# Substitutions in a minibinder against Phytophthora ATG10

The target is the ubiquitin-like-conjugating enzyme ATG10 from Phytophthora.

Target sequence: MRGSLSYEKFCMEADELVRRSHEVASKQEVGKDSCVATWEWRHGNRQHLDGDSYLVSTGNTRQYQVATILQPQNVKTALLEFHIVYHTIYQTPVLYFRALAVDGTPLPTSIITRHIQFPGSNSRSTFIAMEAHPVLGKPFSFLHPCETAAAMQLLQTQSCTAPMAQVPQYLLSWLSLVQPLTGISPLDYYSIR

Starting binder: MKKELKKILKKAKKIVKEKGGELNPDIFIHLFGQHLWKIPAKDFEEYEEEAEELFKEFEELIK

Every structure and effect here comes from computational prediction, with nothing measured in a laboratory.

## Trial 1: p.Glu22Arg, p.Ile27Met, p.Leu36Gln

These binder substitutions are predicted to destabilize the complex severely. In the starting design, Leu36 on helix 2 rests against target Ala151, Leu154, Leu155 and Leu177, while Glu22 meets target Arg193 and Ile27 grazes target Leu187. The variant cannot be placed reliably. A polar glutamine plausibly suits that hydrophobic patch poorly, although its effect is not isolated.

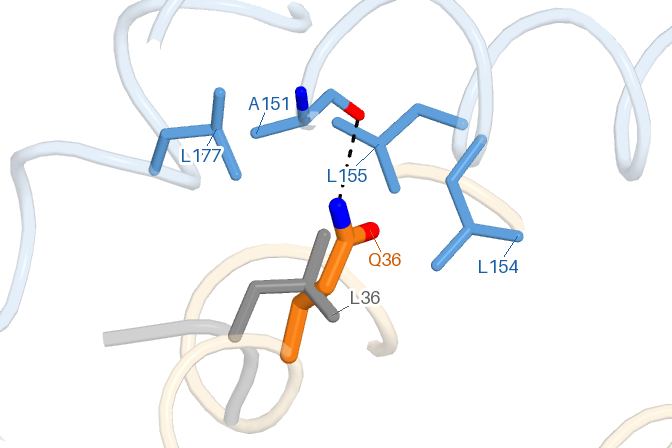
Binder p.Leu36Gln beside target Ala151, Leu154, Leu155 and Leu177, with the old side chain gray, the new one orange and target residues blue. The close-ups each come from a single predicted structure, whose polar contacts are dashed; only those that persist from model to model count as bonds in the text.

## Trial 2: p.Leu23Met, p.Gly33Asn

Predicted affinity decreases sharply, and no dependable binding geometry emerges. The incumbent, still the starting design, has loop residue Leu23 brushing target Ile192 and Gly33 lying close to target Leu155, Ser176 and Leu177. Glycine has no side chain, so asparagine may simply not fit.

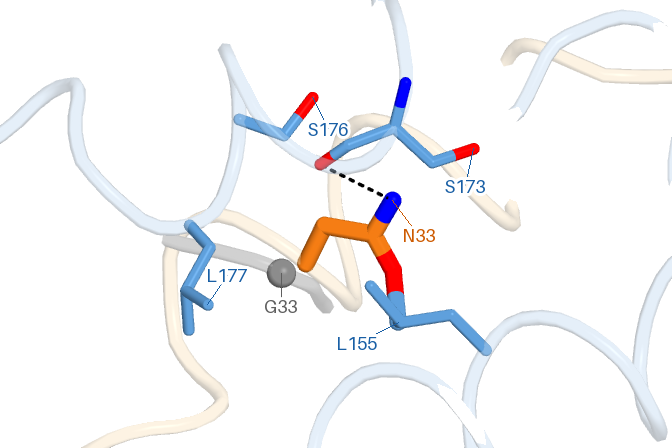
Binder p.Gly33Asn near target Leu155, Ser176 and Leu177.

## Trial 3: p.Pro25Asn, p.His30Phe

This pair is predicted to stabilize the complex and becomes the incumbent. Binder Phe30 keeps histidine's contacts with target Leu172, Ser173, Pro186, Leu187 and Tyr190, but not its hydrogen bond to Tyr190. A nonpolar ring probably suits this largely hydrophobic pocket better. Meanwhile, binder position 25 trades target Ala162 for light contact with Gln158 and Thr161, and binder Trp37 gains a backbone hydrogen bond to target Arg124, so the credit cannot be divided.

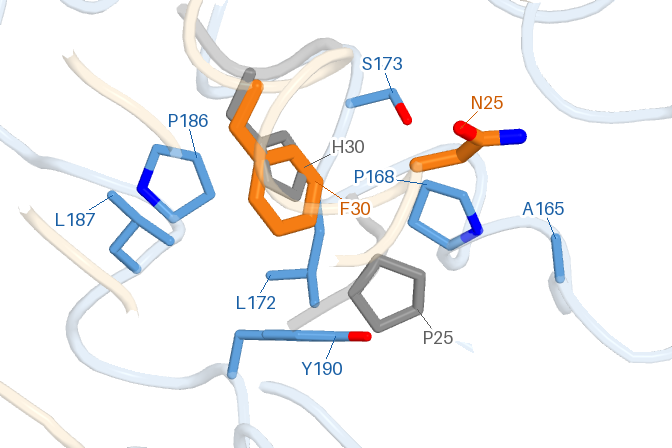
Binder p.His30Phe and p.Pro25Asn, with target Leu172, Pro186, Leu187 and Tyr190.

## Trial 4: p.Asp26Arg, p.Leu36Lys

The combination is predicted to be strongly deleterious, leaving the binder's placement uncertain. The incumbent's Asp26 hydrogen-bonds to target Tyr190, and its Leu36 covers the leucine-rich patch. Burying lysine's charge there should be costly, which would agree with trial 1, though arginine may also contribute.

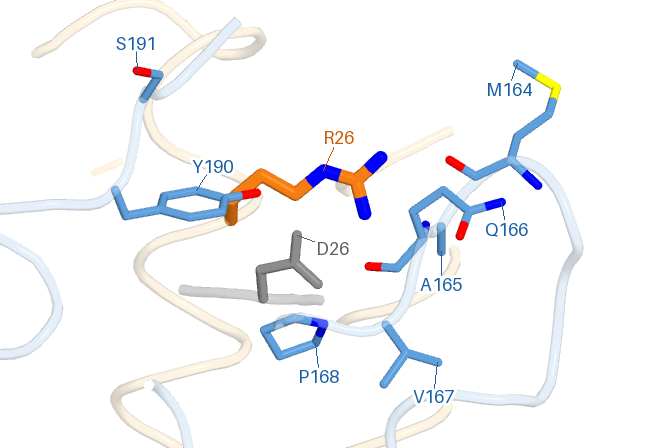
Binder p.Asp26Arg, laid onto the earlier pose, near target Gln166, Pro168 and Tyr190.

## Trial 5: p.Ile15Met, p.Glu22Gln, p.Glu59Met

Predicted affinity decreases. On helix 1, binder Met15 settles against target Leu187, while Gln22 stays peripheral. On helix 3, Met59 loses glutamate's hydrogen bond to target Thr161 and finds no lasting partner. That loss may outweigh the added packing.

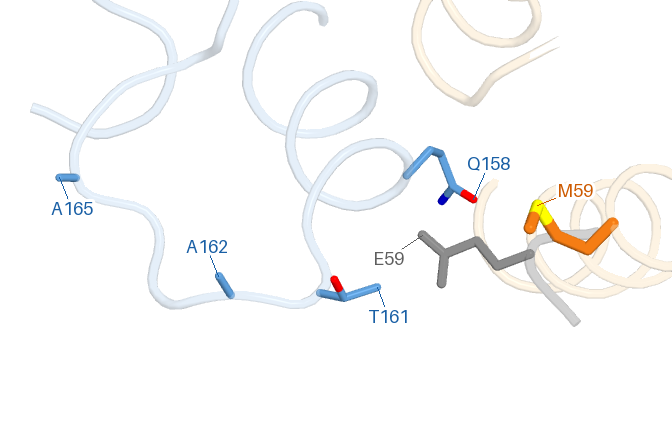
Binder p.Glu59Met near target Gln158, Thr161 and Ala162.

## Trial 6: p.Lys19Phe, p.Ile27Tyr, p.Glu48Lys

A large destabilization is predicted, with no trustworthy pose. In the incumbent, Lys19 hydrogen-bonds to the backbone of target Leu187, Ile27 sits against target Leu187 and Ile192, and Glu48 leans on target Leu154. The lost donor, bulkier ring or reversed charge could each be responsible.

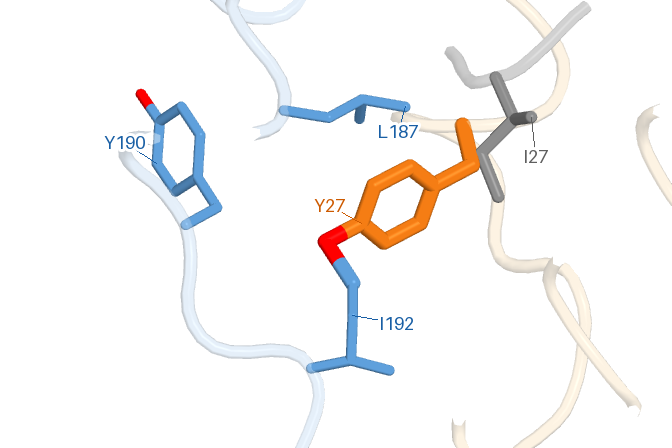
Binder p.Ile27Tyr beside target Leu187, Tyr190 and Ile192.

## Trial 7: p.Ile27Leu, p.Glu52Leu

Together these are predicted to be deleterious. Binder Leu27 keeps target Leu187 but loses Ile192, and Leu52 gives up glutamate's light touch on target Gln158. Binder Trp37 also loses its backbone hydrogen bond. Leucine and isoleucine branch differently, so shape may matter at position 27.

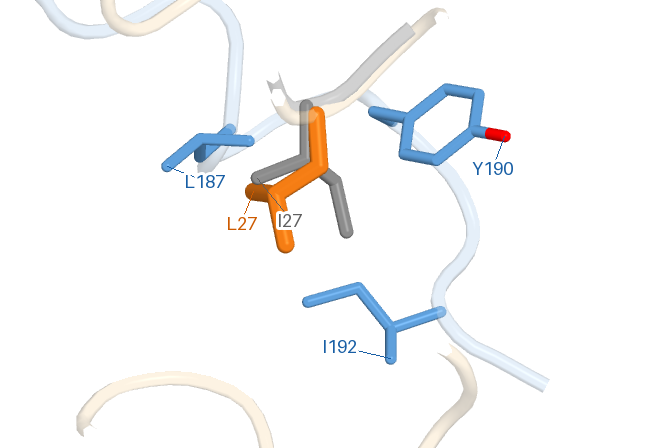
Binder p.Ile27Leu with target Leu187, Tyr190 and Ile192.

## Trial 8: p.Glu22Gln, p.Ile27Leu, p.Phe55Leu

The set is predicted to destabilize the complex. Binder Gln22 remains marginal, and Leu55 meets target Gln158 as phenylalanine does. Binder Leu27 again lets go of target Ile192, which strengthens the case for isoleucine without proving it.

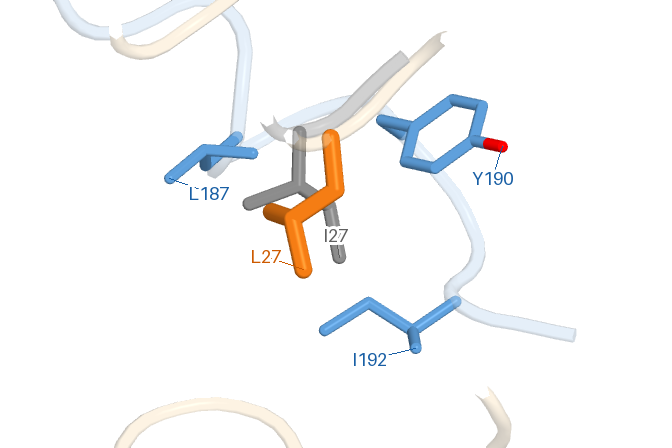
Binder p.Ile27Leu near target Leu187 and Ile192.

## Trial 9: p.Ile29Leu, p.Ala51Val, p.Glu52Gln

Here predicted affinity decreases. Binder Val51 gains packing against target Leu154 and Gln158, and Gln52 forms a backbone-mediated hydrogen bond with Gln158. However, binder Leu29 loses target Ser159, Phe32 loses target Leu154, and Trp37 loses its backbone bond. Gains on helix 3 may come at the expense of helix 2.

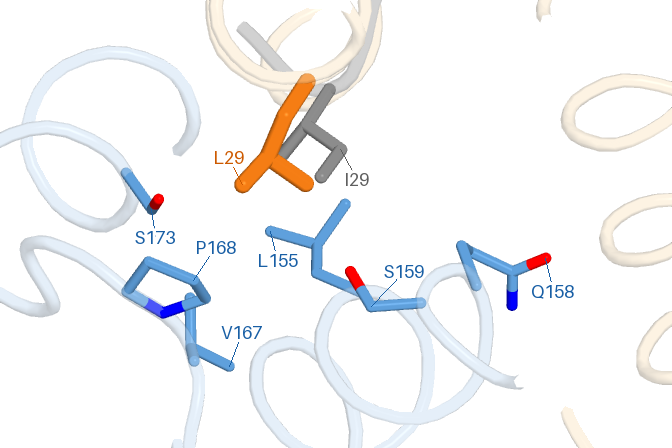
Binder p.Ile29Leu near target Leu155, Gln158 and Ser159.

## Trial 10: p.Leu23Asp, p.Phe55Met

The pair is predicted to be neutral, so the incumbent stays. Binder Asp23 reaches target Tyr190 where leucine has no steady partner, and Met55 preserves the contact with target Gln158. An aromatic ring appears dispensable at position 55.

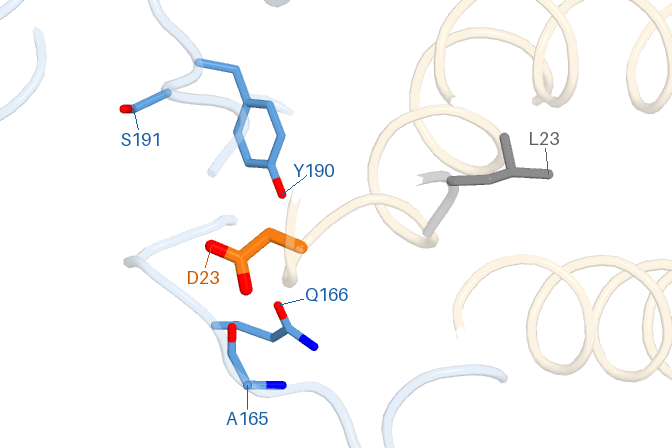
Binder p.Leu23Asp near target Gln166 and Tyr190, with the old binder laid onto the new pose.

## Trial 11: p.Ile29Val, p.Gln34His

These substitutions are predicted to be deleterious. Binder Val29 keeps target Leu155 and Ser159 and adds Gln158. Binder His34 retains the backbone hydrogen bond to target Ser176 but loses glutamine's bond to Gln179. Elsewhere, binder Leu36 slips off target Leu177 and Trp37 loses its backbone bond, suggesting that helix 2 sits less snugly.

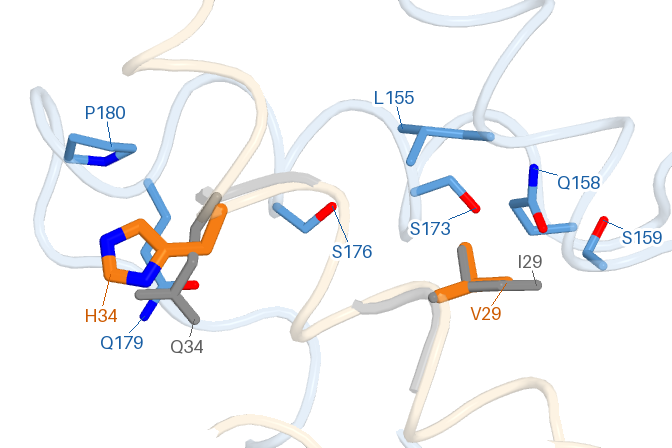
Binder p.Ile29Val and p.Gln34His, with target Leu155, Ser176, Gln179 and Pro180.

## Trial 12: p.Asn24Trp, p.Glu52Phe

Predicted affinity is essentially unchanged, and neither substitution is kept. Binder Trp24 lies against target Ala162 and Ala165, and Phe52 against target Thr161, where the old residues only graze Tyr190 and Gln158. Extra aromatic contact with this target loop seems to earn little.

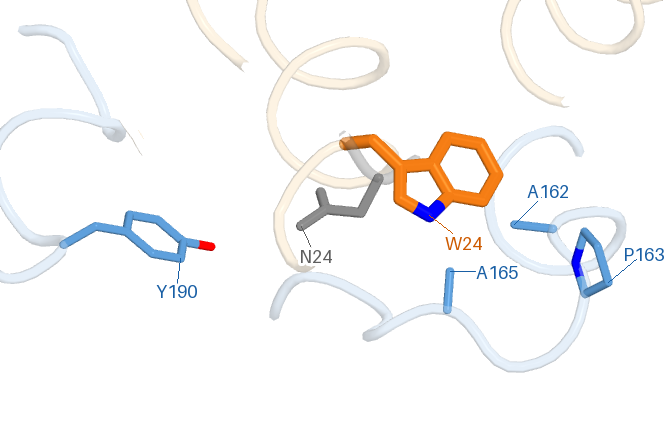
Binder p.Asn24Trp near target Ala162, Pro163 and Ala165.

## Trial 13: p.Phe30Met, p.Trp37His

The changes are predicted to destabilize the complex. Binder Met30 stays in its pocket but loses target Ser173. Binder Trp37 spans target Ile116, Arg124, Ser125, Leu143, Pro180 and Leu181, whereas the smaller, more polar histidine reaches only Phe118 and Pro180. Weaker hydrophobic packing at either site could explain the decline.

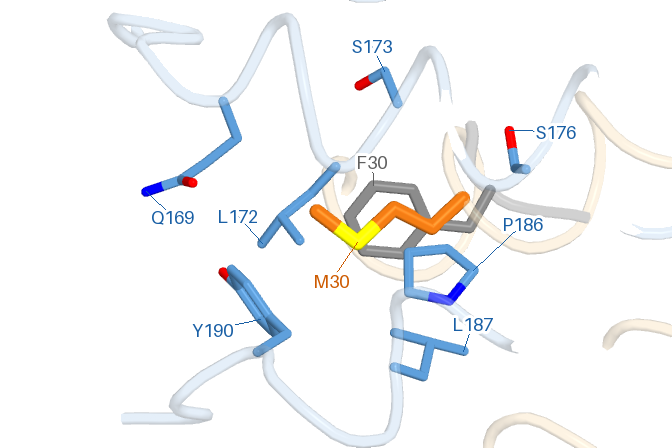
Binder p.Phe30Met among target Leu172, Ser173, Pro186 and Leu187.

## Trial 14: p.Asp26Leu, p.Gln34Lys, p.Trp37Met

This trio is predicted to be beneficial and becomes the incumbent. Binder Leu26 exchanges aspartate's hydrogen bond to target Tyr190 for packing against Gln169. Binder Lys34 loses the hydrogen bond to target Gln179 but still rests on Gln179 and Pro180 and bonds through its backbone to Ser176. Binder Met37 keeps the hydrophobic target residues Ile116, Pro180 and Leu181 while losing the bond to Arg124. Those lost bonds appear dispensable, but the contacts do not clearly explain the gain.

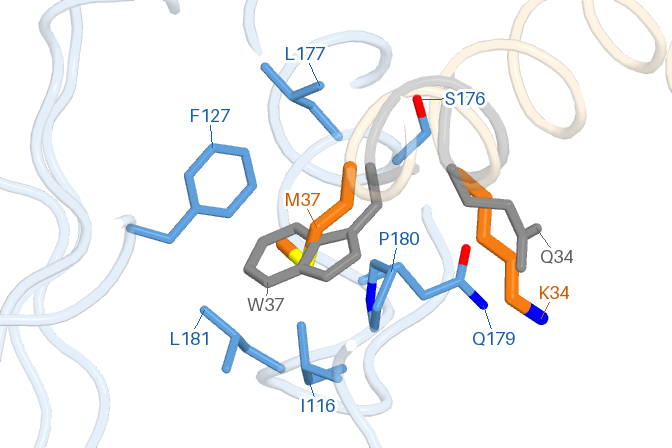
Binder p.Trp37Met and p.Gln34Lys, with target Ile116, Ser176, Pro180 and Leu181.

## Trial 15: p.Ile27Met, p.Lys34Phe

Predicted affinity decreases steeply. Binder Met27 makes more contact than isoleucine, reaching target Leu187 and Tyr190. Binder Phe34 still meets target Gln179 and Pro180, but the backbone hydrogen bond to Ser176 disappears. Every other residue modelled at position 34 keeps that bond, making its loss a plausible cause, though methionine may share the blame.

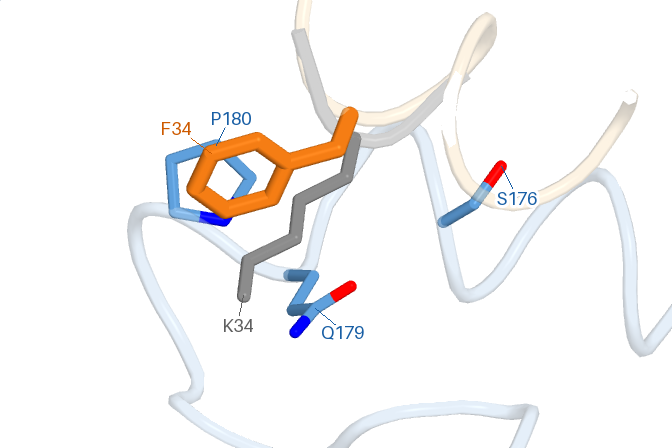
Binder p.Lys34Phe beside target Ser176, Gln179 and Pro180.

## Trial 16: p.Lys34Arg, p.Glu52Lys, p.Glu59Asp

The net effect is predicted to be neutral, and the incumbent remains. Binder Arg34, long and flexible like lysine, reproduces its contacts, including the bond to target Ser176. Binder Lys52 loses a backbone-mediated bond with target Gln158, and Asp59 loosens from target Cys160. These helix 3 positions seem fairly tolerant.

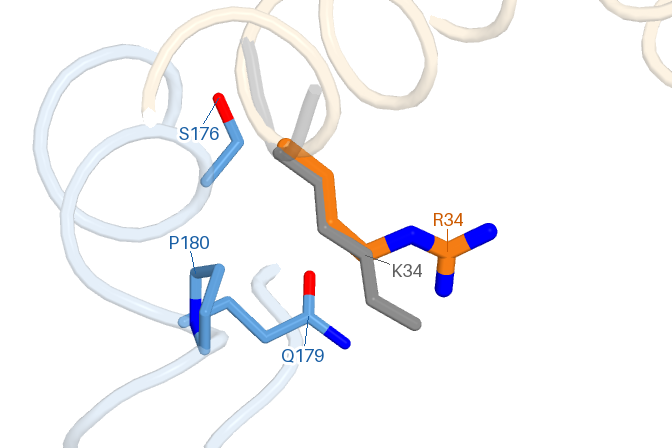
Binder p.Lys34Arg beside target Ser176, Gln179 and Pro180.

## Trial 17: p.Leu23Asn, p.Ile39Leu, p.Phe44Met

This combination is predicted to be deleterious. The binder shifts: Asn23 loosens from target Tyr190, and loop position 39 grazes target Arg124 instead of Pro119. Binder Met44 keeps target Ala150 and Ala151 and gains Arg124, but loses Leu154. Phenylalanine's rigid ring may help hold helix 3 in place.

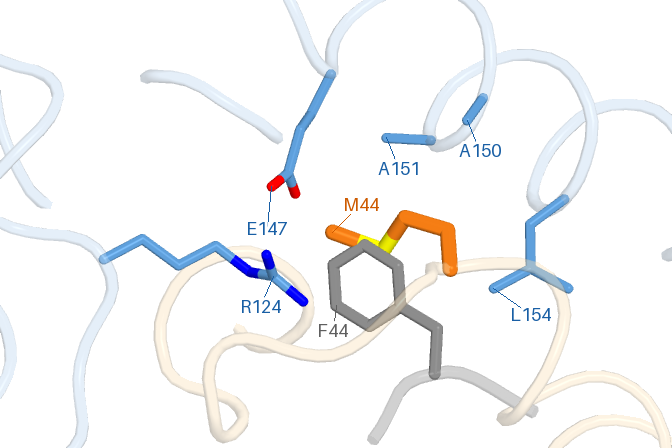
Binder p.Phe44Met near target Arg124, Ala150, Ala151 and Leu154.

## Trial 18: p.Phe32Leu, p.Phe55Met

The pair is predicted to stabilize the complex and is carried forward. Binder Phe32 presses on target Leu154, Leu155 and Gln158, whereas leucine only brushes Leu155 and Gln158. Binder Met55 likewise eases off target Gln158 and Cys160, while binder Tyr47 now meets target Leu154. Smaller side chains may relieve crowding, but the contacts alone do not account for the improvement.

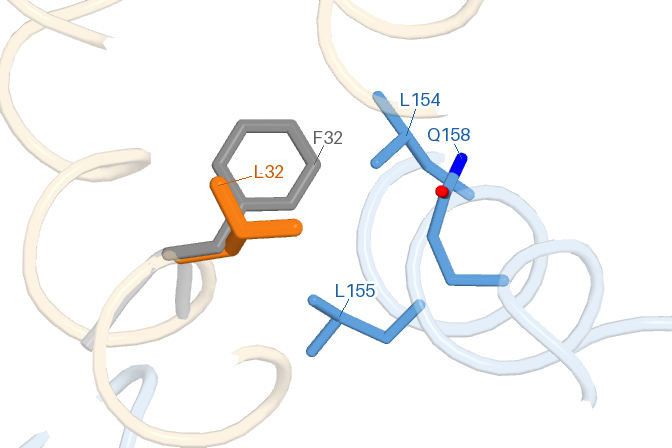
Binder p.Phe32Leu beside target Leu154, Leu155 and Gln158.

## The resulting design

The best design comes from trial 18 and carries p.Pro25Asn, p.Asp26Leu, p.His30Phe, p.Phe32Leu, p.Gln34Lys, p.Trp37Met and p.Phe55Met. Its interface is modelled confidently, and its predicted affinity is far above that of the starting design.

Final binder: MKKELKKILKKAKKIVKEKGGELNNLIFIFLLGKHLMKIPAKDFEEYEEEAEELMKEFEELIK

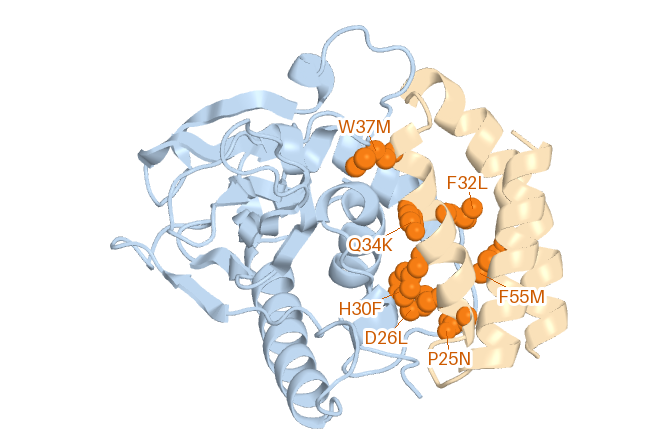
The final complex, with the target pale blue, the binder pale orange and side chains that differ from the start as orange spheres.

## What this target wants from a binder

Because substitutions come in groups, preferences at single positions are inferences. The predictions favor a hydrophobic face on binder helix 2: Phe30 in the pocket of target Leu172, Pro186 and Leu187, Leu36 on target Ala151, Leu154, Leu155 and Leu177, and Met37 against target Pro180 and Leu181. Binder Ile29 adds packing on target Leu155, and Phe44 on helix 3 covers target Ala150, Ala151 and Leu154.

At binder position 34, the predictions favor lysine or arginine with an intact backbone hydrogen bond to target Ser176. They also favor Asn25, which in the final model bonds to target Thr161, leucine at binder positions 26 and 32, and methionine at 55.

They argue against polar or charged side chains at binder position 36, rings at 34, and replacing Gly33 or Ile27. Added bulk at binder positions 24 and 52 brings new contacts but no predicted benefit.